Mutating a nanobody against an SCP domain-containing protein from Hermetia illucens

The target is an SCP domain-containing protein from Hermetia illucens, and the binder is a nanobody.

Target sequence: MTKKLRNSIISVHNEYRNELSCGLVEDVNKIPFPPAAKMRELKWDNELEYLAGLHVQHCTVAQDECRITSRFKLVGQNVGAIIGCVPNIGGLQIGAATNEILRQWFNEHLGATYRSSDEFQSEPQTDQFFQMINDKTARVGCALALCSFNTTDNILLLTCNYSYKTVNDEAVYTAGAIVTKCDRANSRPSANYRCLCDLDNINLIKRSQPNKAKRLQKKII
Starting binder sequence: QVQLQESGGGLVQAGGSLRLSCAASERIFLSKGMGWFRQAPGREREFLAQITSFSGIKYYAESVKDRTTISRDNAKNTVYLEMNNLNADDTGIYFCAATNLVIAPYAEFYDYWGQGTQVTVSS

Predicted complex (target, then binder):
Amino acid sequence: MTKKLRNSIISVHNEYRNELSCGLVEDVNKIPFPPAAKMRELKWDNELEYLAGLHVQHCTVAQDECRITSRFKLVGQNVGAIIGCVPNIGGLQIGAATNEILRQWFNEHLGATYRSSDEFQSEPQTDQFFQMINDKTARVGCALALCSFNTTDNILLLTCNYSYKTVNDEAVYTAGAIVTKCDRANSRPSANYRCLCDLDNINLIKRSQPNKAKRLQKKII
Amino acid sequence: QVQLQESGGGLVQAGGSLRLSCAASERIFLSKGMGWFRQAPGREREFLAQITSFSGIKYYAESVKDRTTISRDNAKNTVYLEMNNLNADDTGIYFCAATNLVIAPYAEFYDYWGQGTQVTVSS
């Protein structure tokens, strides 16, 4: 993972979360999802990226089953893939392919109902959208791999890990007037995104230096 | 409940054109990609084209890209395949399918399939 690609992935996530939190995203019936009172701006997390790296090395287009870190007890995960010839996999450069995967995850909102944001039930067609907009998620880390599929084509695999997994029967986010409850999220209104809360660093950042995993001997994109 | 239904098949003269439609249920139409395959007698299913659901990125098999167009109509939950300059090798069953991958030109990555529509090209 390059610095440029990390910055692109995090900014795309935060642009989408901001759009949702501002009340600008519609459900399957063209009903707006309610604005969010304490949607957090995501920060990149190196431990979550490292675990995403382990996942993409298996070259499997499926979620892994057990994700626990010293800092996060219930890690959420989104997985996406594009299959095609190098160097323009599926007709796209890797950066554009990554952004297309992220867009497809978010655009699952077109098949979701706004009521599911209040009382979530897992559904494969919309799970990845709801994971991206969970207001209890403060951290994200992603990895890419280019996996051999056959003699002609490769799989570009993107895995993103999130600090809080969306849970059945929970609200995905707190509805309400934008940024009016950032203090309830240990946050303050973001300078970068008008509808997001900027994470307060008191408990998550001070205590939670990622344990540096010993180096993987193989490279991840 | 029918999730994917192809229409528009039948007999076509060589040199002619076909336009196939695939009506999808609302949920399946919002899969990440929708595509078309065909199966000639005695052969494996062959990928023809795919369109991504939201960005409209189109991906074509090299063998047909010069005469084939895939498109979608979001108001009708329908994906179309147009193919021109037909010949006898275009005879077969044409299938609509949906995938949760962004671009996936291989049948094994499609989770939902229509029943198919027969296209026969006469000389």

Nothing here was measured in a laboratory: the structures, and every statement about binding, are computational predictions.

The first candidate carries Lys32 to Ser and Ser55 to Thr. For this binder, the pair is predicted to help binding, so it becomes the working design. Lys32 sits in CDR1, the first of the nanobody's three binding loops, where it packs against the target's Gln104 and forms a salt bridge with the target's Glu108. Ser32 gives up that bridge and only grazes Gln104. In CDR2, Thr55 loses the hydrogen bonds Ser55 made to the target's Glu100 and Arg103. In return, the backbone of Ser31 and the side chain of Ser53 now hydrogen-bond to Gln104, and Arg27 reaches the backbone of the target's Gly111. Perhaps the smaller Ser32 lets its neighbors settle closer, but the two mutations were not separated.

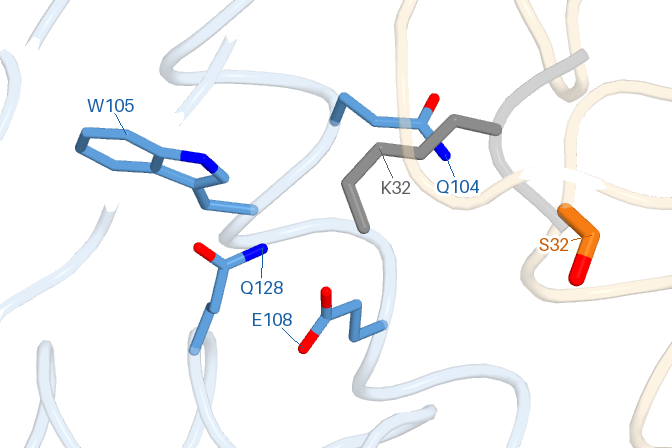
Lys32 to Ser, with the old side chain in gray, the new one in orange and the target's residues, including Gln104 and Glu108, in blue. Only one of the repeated predictions is pictured each time, with dashes for its possible hydrogen bonds; the description keeps to bonds found in a majority of the models.

The next candidate pairs Ser31 to Pro with Gly33 to Leu, both in CDR1. These mutations may render the binder far less potent than the working design, which stays as it was. Before the change, the backbone of Ser31 hydrogen-bonds to the target's Gln104, and Gly33 lightly touches the same residue. Afterward the model cannot place the binder with confidence, so there are no new contacts to read. Proline has no backbone N-H to offer and leucine adds bulk where glycine had none; either could be the problem.

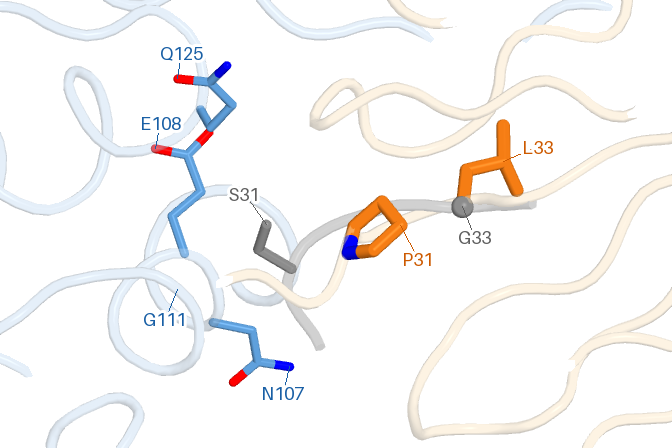
Ser31 to Pro and Gly33 to Leu, laid onto the earlier design's pose, near the target's Asn107, Glu108, Gly111 and Gln125.

Then come Leu30 to Phe in CDR1 and Phe109 to Pro in CDR3. Carrying both, the binder is expected to attach far less firmly, and neither is kept. Leu30 packs on the target's Leu110, while Phe109 lies against the target's Val61, Ile83 and Phe149. Again the modelled pose is too uncertain to show what replaces those contacts. Proline lacks the aromatic ring of Phe109, which may matter on such a greasy patch, though the pair leaves the blame unassigned.

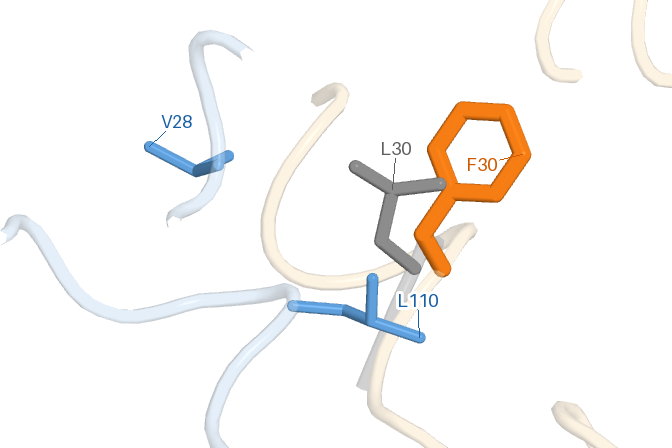
Leu30 to Phe, laid onto the earlier design's pose, with the target's Val28 and Leu110.

Another candidate combines Leu30 to Gly with Tyr106 to Arg. The combination is likely a setback, by prediction, and the working design stands. Gly30 has no side chain to press on the target's Leu110, and it only brushes the surface there. In CDR3, Tyr106 packs on the target's Ile83, Phe149 and Asp153 and hydrogen-bonds to Asn150 and Asp153; Arg106 keeps only the packing on Phe149. Arg27 also loses its hydrogen bond to the backbone of Gly111. The lost contacts fit the result, but don't divide it between the two mutations.

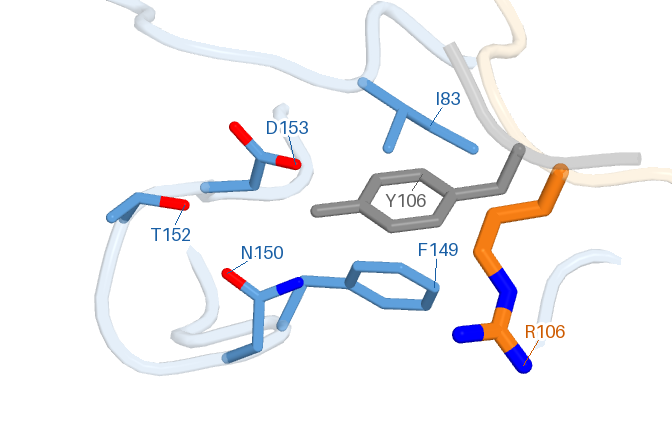
Tyr106 to Arg, with the target's Ile83, Phe149, Asn150, Thr152 and Asp153.

Next, Leu30 to Met is tried with Thr55 to Ser, which restores the starting residue at position 55. Probably, the two leave the binder binding the target more tightly, as modelled, and both are carried forward. Met30 packs on the target's Leu110 just as Leu30 did. Ser55 recovers a hydrogen bond to Glu100 that Thr55 had reduced to a light touch. The slimmer serine may simply fit better there, although Met30 could also be contributing.

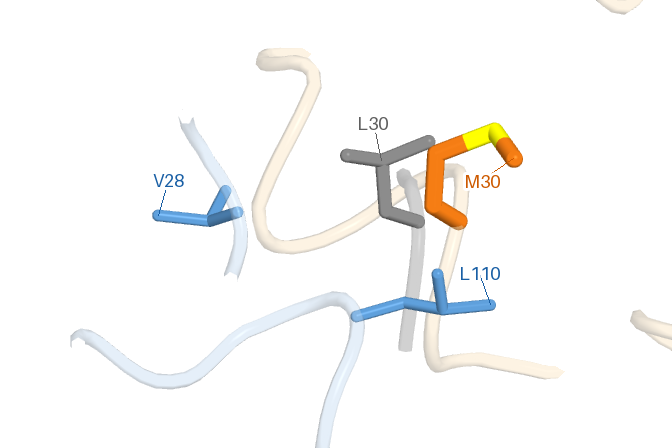
Leu30 to Met, with the target's Val28 and Leu110.

The following candidate has Glu26 to Met in CDR1 and, once more, Tyr106 to Arg. For this binder, the pair is predicted to hinder binding badly, and it is dropped. Met26 actually packs on the target's Val28, which Glu26 only skims. Arg106, as before, holds on to Phe149 but loses Ile83, Asp153 and the hydrogen bonds. The gain at position 26 evidently doesn't make up for the rest, and the loss of tyrosine's ring and hydroxyl is a plausible reason.

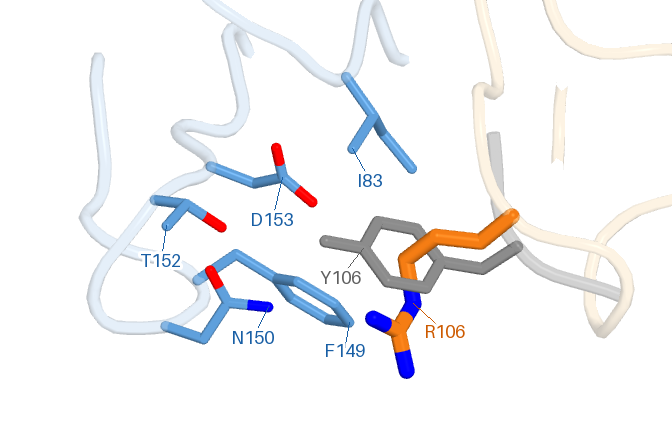
Tyr106 to Arg, with the target's Ile83, Phe149, Asn150, Thr152 and Asp153.

Phe54 to Leu, in CDR2, is now joined by Thr99 to Gly, in CDR3. Together they may render the binder far less potent than the working design, which is retained. Phe54 packs on the target's Arg103 and Asn107, and Thr99 touches Gln104 only lightly. No trustworthy arrangement emerges for the new version. Since Phe54 has the larger contact, losing its aromatic ring is the likelier cause, but that is an inference.

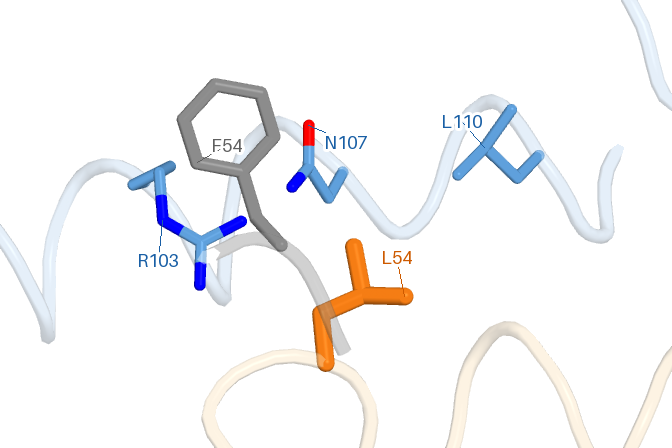
Phe54 to Leu, with the target's Arg103, Asn107 and Leu110.

Position 54 changes again in a candidate with Phe54 to Ile and Tyr59 to His. Carrying them, the binder is predicted to attach to the target less firmly, so the working design doesn't change. Ile54 still packs on the target's Arg103 and Asn107. His59, also in CDR2, finds no lasting partner, whereas the side chain of Tyr59 hydrogen-bonds to the backbone of the target's Cys85. Ser53 loses its hydrogen bond to Gln104 as well. The missing polar contacts may explain the decline.

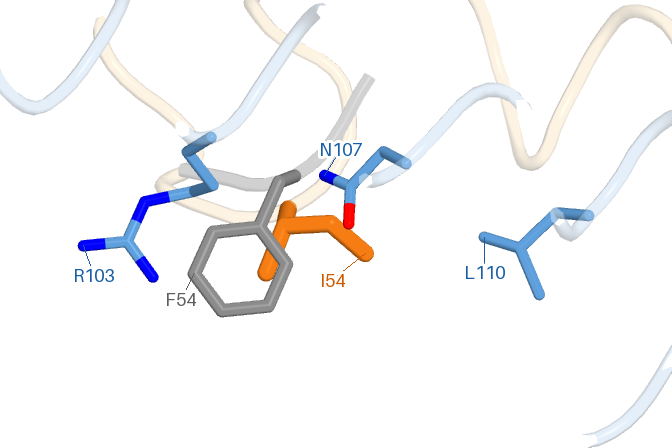
Phe54 to Ile, with the target's Arg103, Asn107 and Leu110.

Gly33 to Asp and Phe54 to Leu make up the next candidate. The pair is likely a severe setback, according to the model, and is left behind. Gly33 barely meets the target's Gln104, while Phe54 packs on Arg103 and Asn107. Once more the predicted pose is unreliable, so the new contacts can't be described. Asp33 puts a charged side chain where there was none, and Leu54 removes a ring; the model can't say which hurts more.

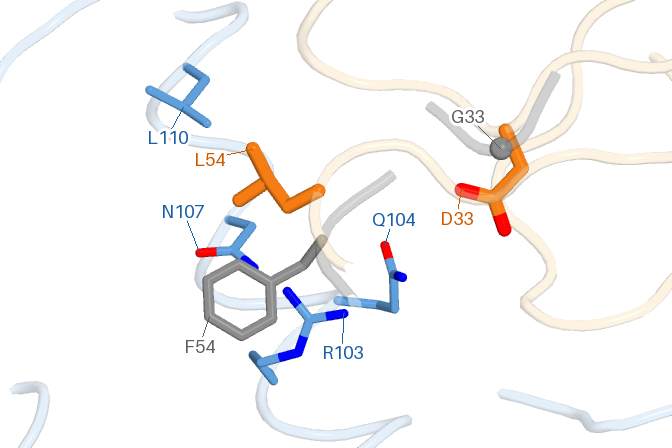
Phe54 to Leu and Gly33 to Asp, with the target's Arg103, Gln104, Asn107 and Leu110.

A single mutation follows: Asp111 to Tyr, in CDR3. Probably, it leaves the binder binding the target more tightly, in the model's estimate, and it joins the working design. Asp111 has no steady contact with the target. Tyr111 packs on the target's Pro124 and Gln125, and the side chain of nearby Asn100 gains a hydrogen bond to the backbone of Pro124. A large, uncharged side chain probably suits this patch better than a small acidic one.

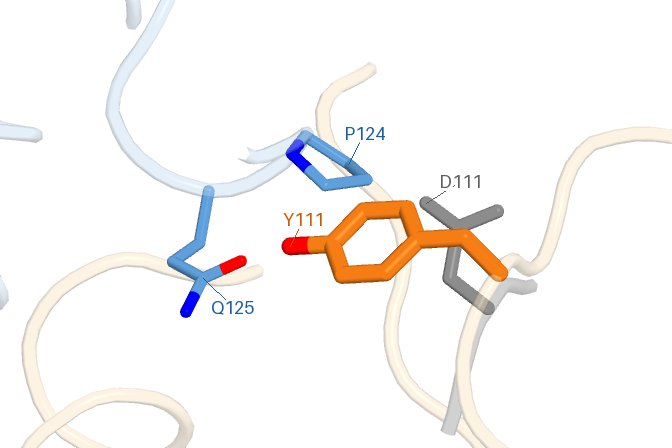
Asp111 to Tyr, with the target's Pro124 and Gln125.

Ser32 to Asn and Ile57 to Phe are then tested together. For this binder, they are predicted to hinder binding, and the working design remains. Asn32 touches the target's Gln104 as lightly as Ser32 did, but no longer reaches Gln125. In CDR2, Ile57 packs on the target's Glu100; Phe57 instead skims Asn88 and Ile89. Tyr112 picks up packing on Gln125, evidently too little to compensate. The bulkier Phe57 may not fit where Ile57 sat.

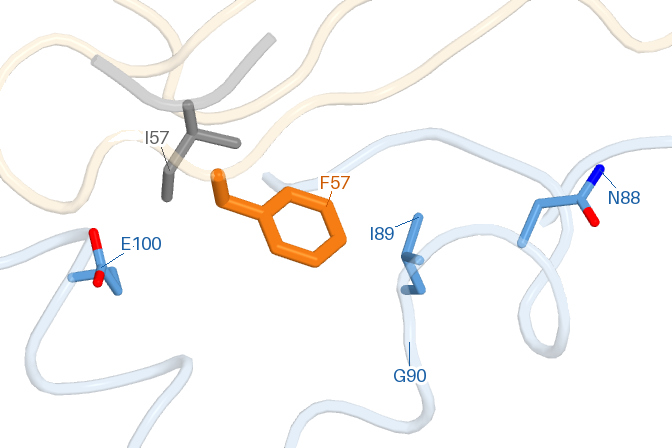
Ile57 to Phe, with the target's Asn88, Ile89, Gly90 and Glu100.

Two tyrosines change in the next candidate: Tyr59 to Trp and Tyr106 to Phe. The change may render the binder far less potent than the working design, and it is rejected. Trp59 packs on the target's Gly84 and Asn88 but loses the hydrogen bond to the backbone of Cys85. Phe106 keeps all of Tyr106's packing, on Ile83, Phe149 and Asp153, yet without a hydroxyl it can't hydrogen-bond to Asn150 and Asp153. Those lost hydrogen bonds probably matter.

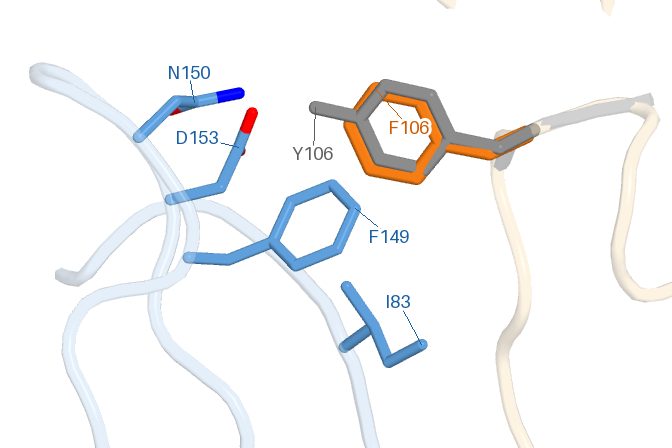
Tyr106 to Phe, with the target's Ile83, Phe149, Asn150 and Asp153.

Ser31 to Arg is tried alone. Carrying it, the binder is expected to attach less firmly, and serine stays. Arg31 keeps the backbone hydrogen bond to the target's Gln104 and the packing on Glu108, and adds contacts with Gly111 and Gln125. But Arg27 loses its salt bridge with the target's Glu123, and Asn100 its hydrogen bond to Pro124. A second positive charge near Arg27 may be what disturbs it.

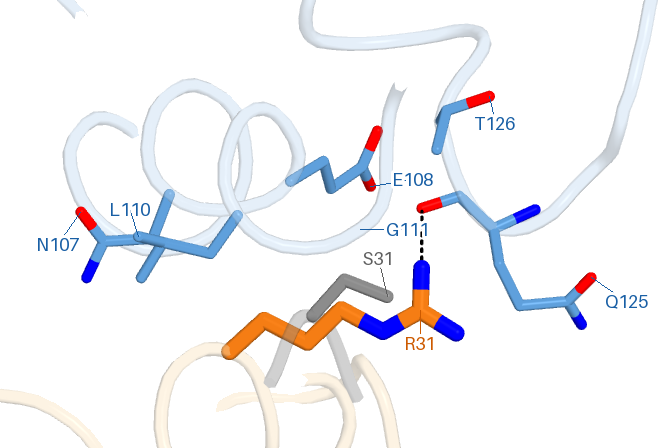
Ser31 to Arg, with the target's Asn107, Glu108, Leu110, Gly111, Gln125 and Thr126.

Leu101 to Met, in CDR3, is also a lone mutation. It is likely a setback, as predicted, and is not adopted. Leu101 packs on the target's Val61, Gly80 and Ala81; Met101 loses Ala81. Next door, Val102 loses its backbone-to-backbone hydrogen bond with Ala81, and Tyr106 no longer packs on Asp153. Methionine's longer, more flexible side chain may fit this spot less neatly.

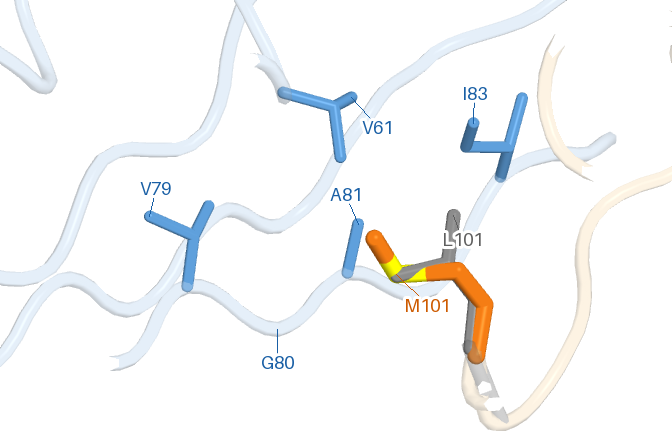
Leu101 to Met, with the target's Val61, Val79, Gly80, Ala81 and Ile83.

Position 31 returns with Ser31 to Val. Probably, this leaves the binder binding the target less tightly, by the model's reckoning, so serine is kept again. Val31 preserves the backbone hydrogen bond to Gln104 and the packing on Glu108, and even adds packing on the target's Leu110. The contacts don't explain the decline.

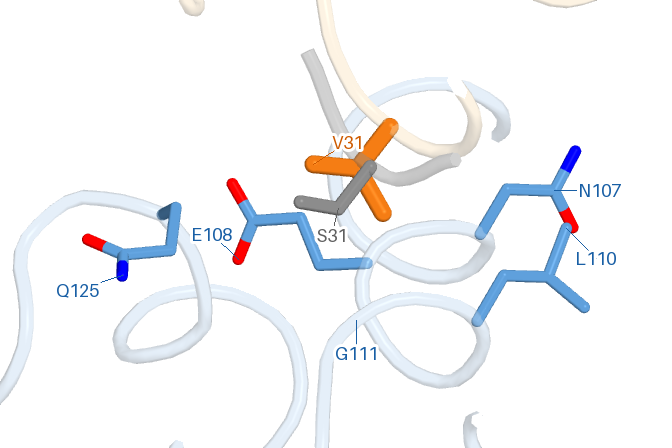
Ser31 to Val, with the target's Asn107, Glu108, Leu110, Gly111 and Gln125.

In CDR3, Ile103 to Val is combined with Tyr106 to Lys. For this binder, the pair is predicted to hinder binding severely, and the working design is unchanged. Val103 packs on the target's Ile82 and Ile83 but loses the backbone-to-backbone hydrogen bond with Ile83. Lys106 merely grazes Phe149, with Tyr106's other contacts gone. A flexible, charged chain seems a poor stand-in for an aromatic one here, though Val103 may share the blame.

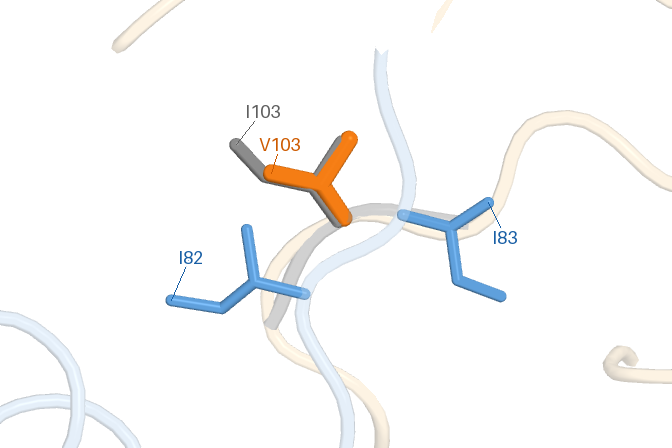
Ile103 to Val, with the target's Ile82 and Ile83.

The last candidate has Tyr111 to Ile. It may render the binder, relative to the working design, equally potent at binding the target; with no predicted gain, Tyr111 stays. Ile111 still packs on Pro124 but not on Gln125, which Tyr112 now covers instead. That shift may be why the change costs so little.

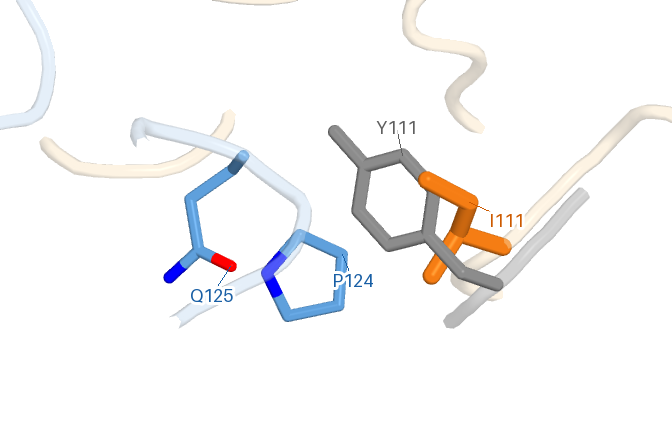
Tyr111 to Ile, with the target's Pro124 and Gln125.

The best design overall is therefore the one that gained Tyr111. It differs from the start by Leu30 to Met, Lys32 to Ser and Asp111 to Tyr, and is predicted to bind far better, with moderate confidence in its modelled interface.

Final binder sequence: QVQLQESGGGLVQAGGSLRLSCAASERIFMSSGMGWFRQAPGREREFLAQITSFSGIKYYAESVKDRTTISRDNAKNTVYLEMNNLNADDTGIYFCAATNLVIAPYAEFYYYWGQGTQVTVSS

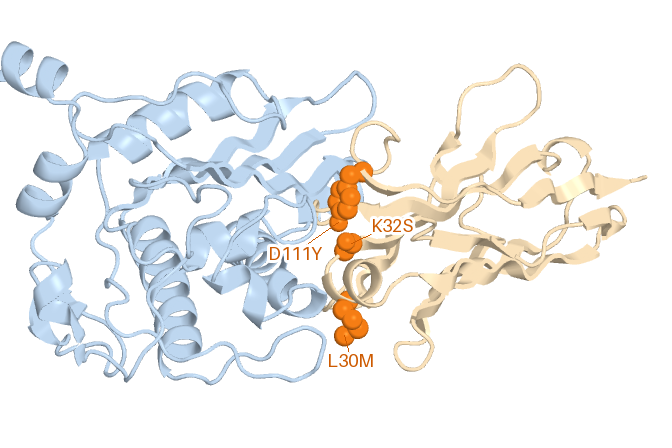
The whole final complex, with the target in pale blue, the binder in pale orange and the side chains that differ from the start as orange spheres.

What does this target want from a binder? The predictions favor a CDR3 that lays hydrophobic side chains along the target's strand around Ala81 to Ile83. Leu101 is best left alone, since methionine did worse by itself. Ile103 and Phe109 also belong to this surface, though their replacements were tested only alongside others.

Position 106 appears to need both an aromatic ring and a hydroxyl: arginine, lysine and phenylalanine all came with losses, always in company. Position 54 seems to favor phenylalanine, with the same caveat for leucine and isoleucine. Tyr59 is worth keeping for its hydrogen bond to Cys85.

In CDR1, Ser31 is the safer choice, as arginine and valine each did worse alone. Gly33 is best kept small, and position 30 suits a flexible hydrophobic residue such as methionine. Serine at 32 and 55 belongs to the best design, but neither effect was isolated. At position 111, the predictions favor a sizeable uncharged side chain, tyrosine or isoleucine, over aspartate. Above all, they advise against trading a well-packed side chain for a new contact elsewhere: several candidates gained one and still lost ground.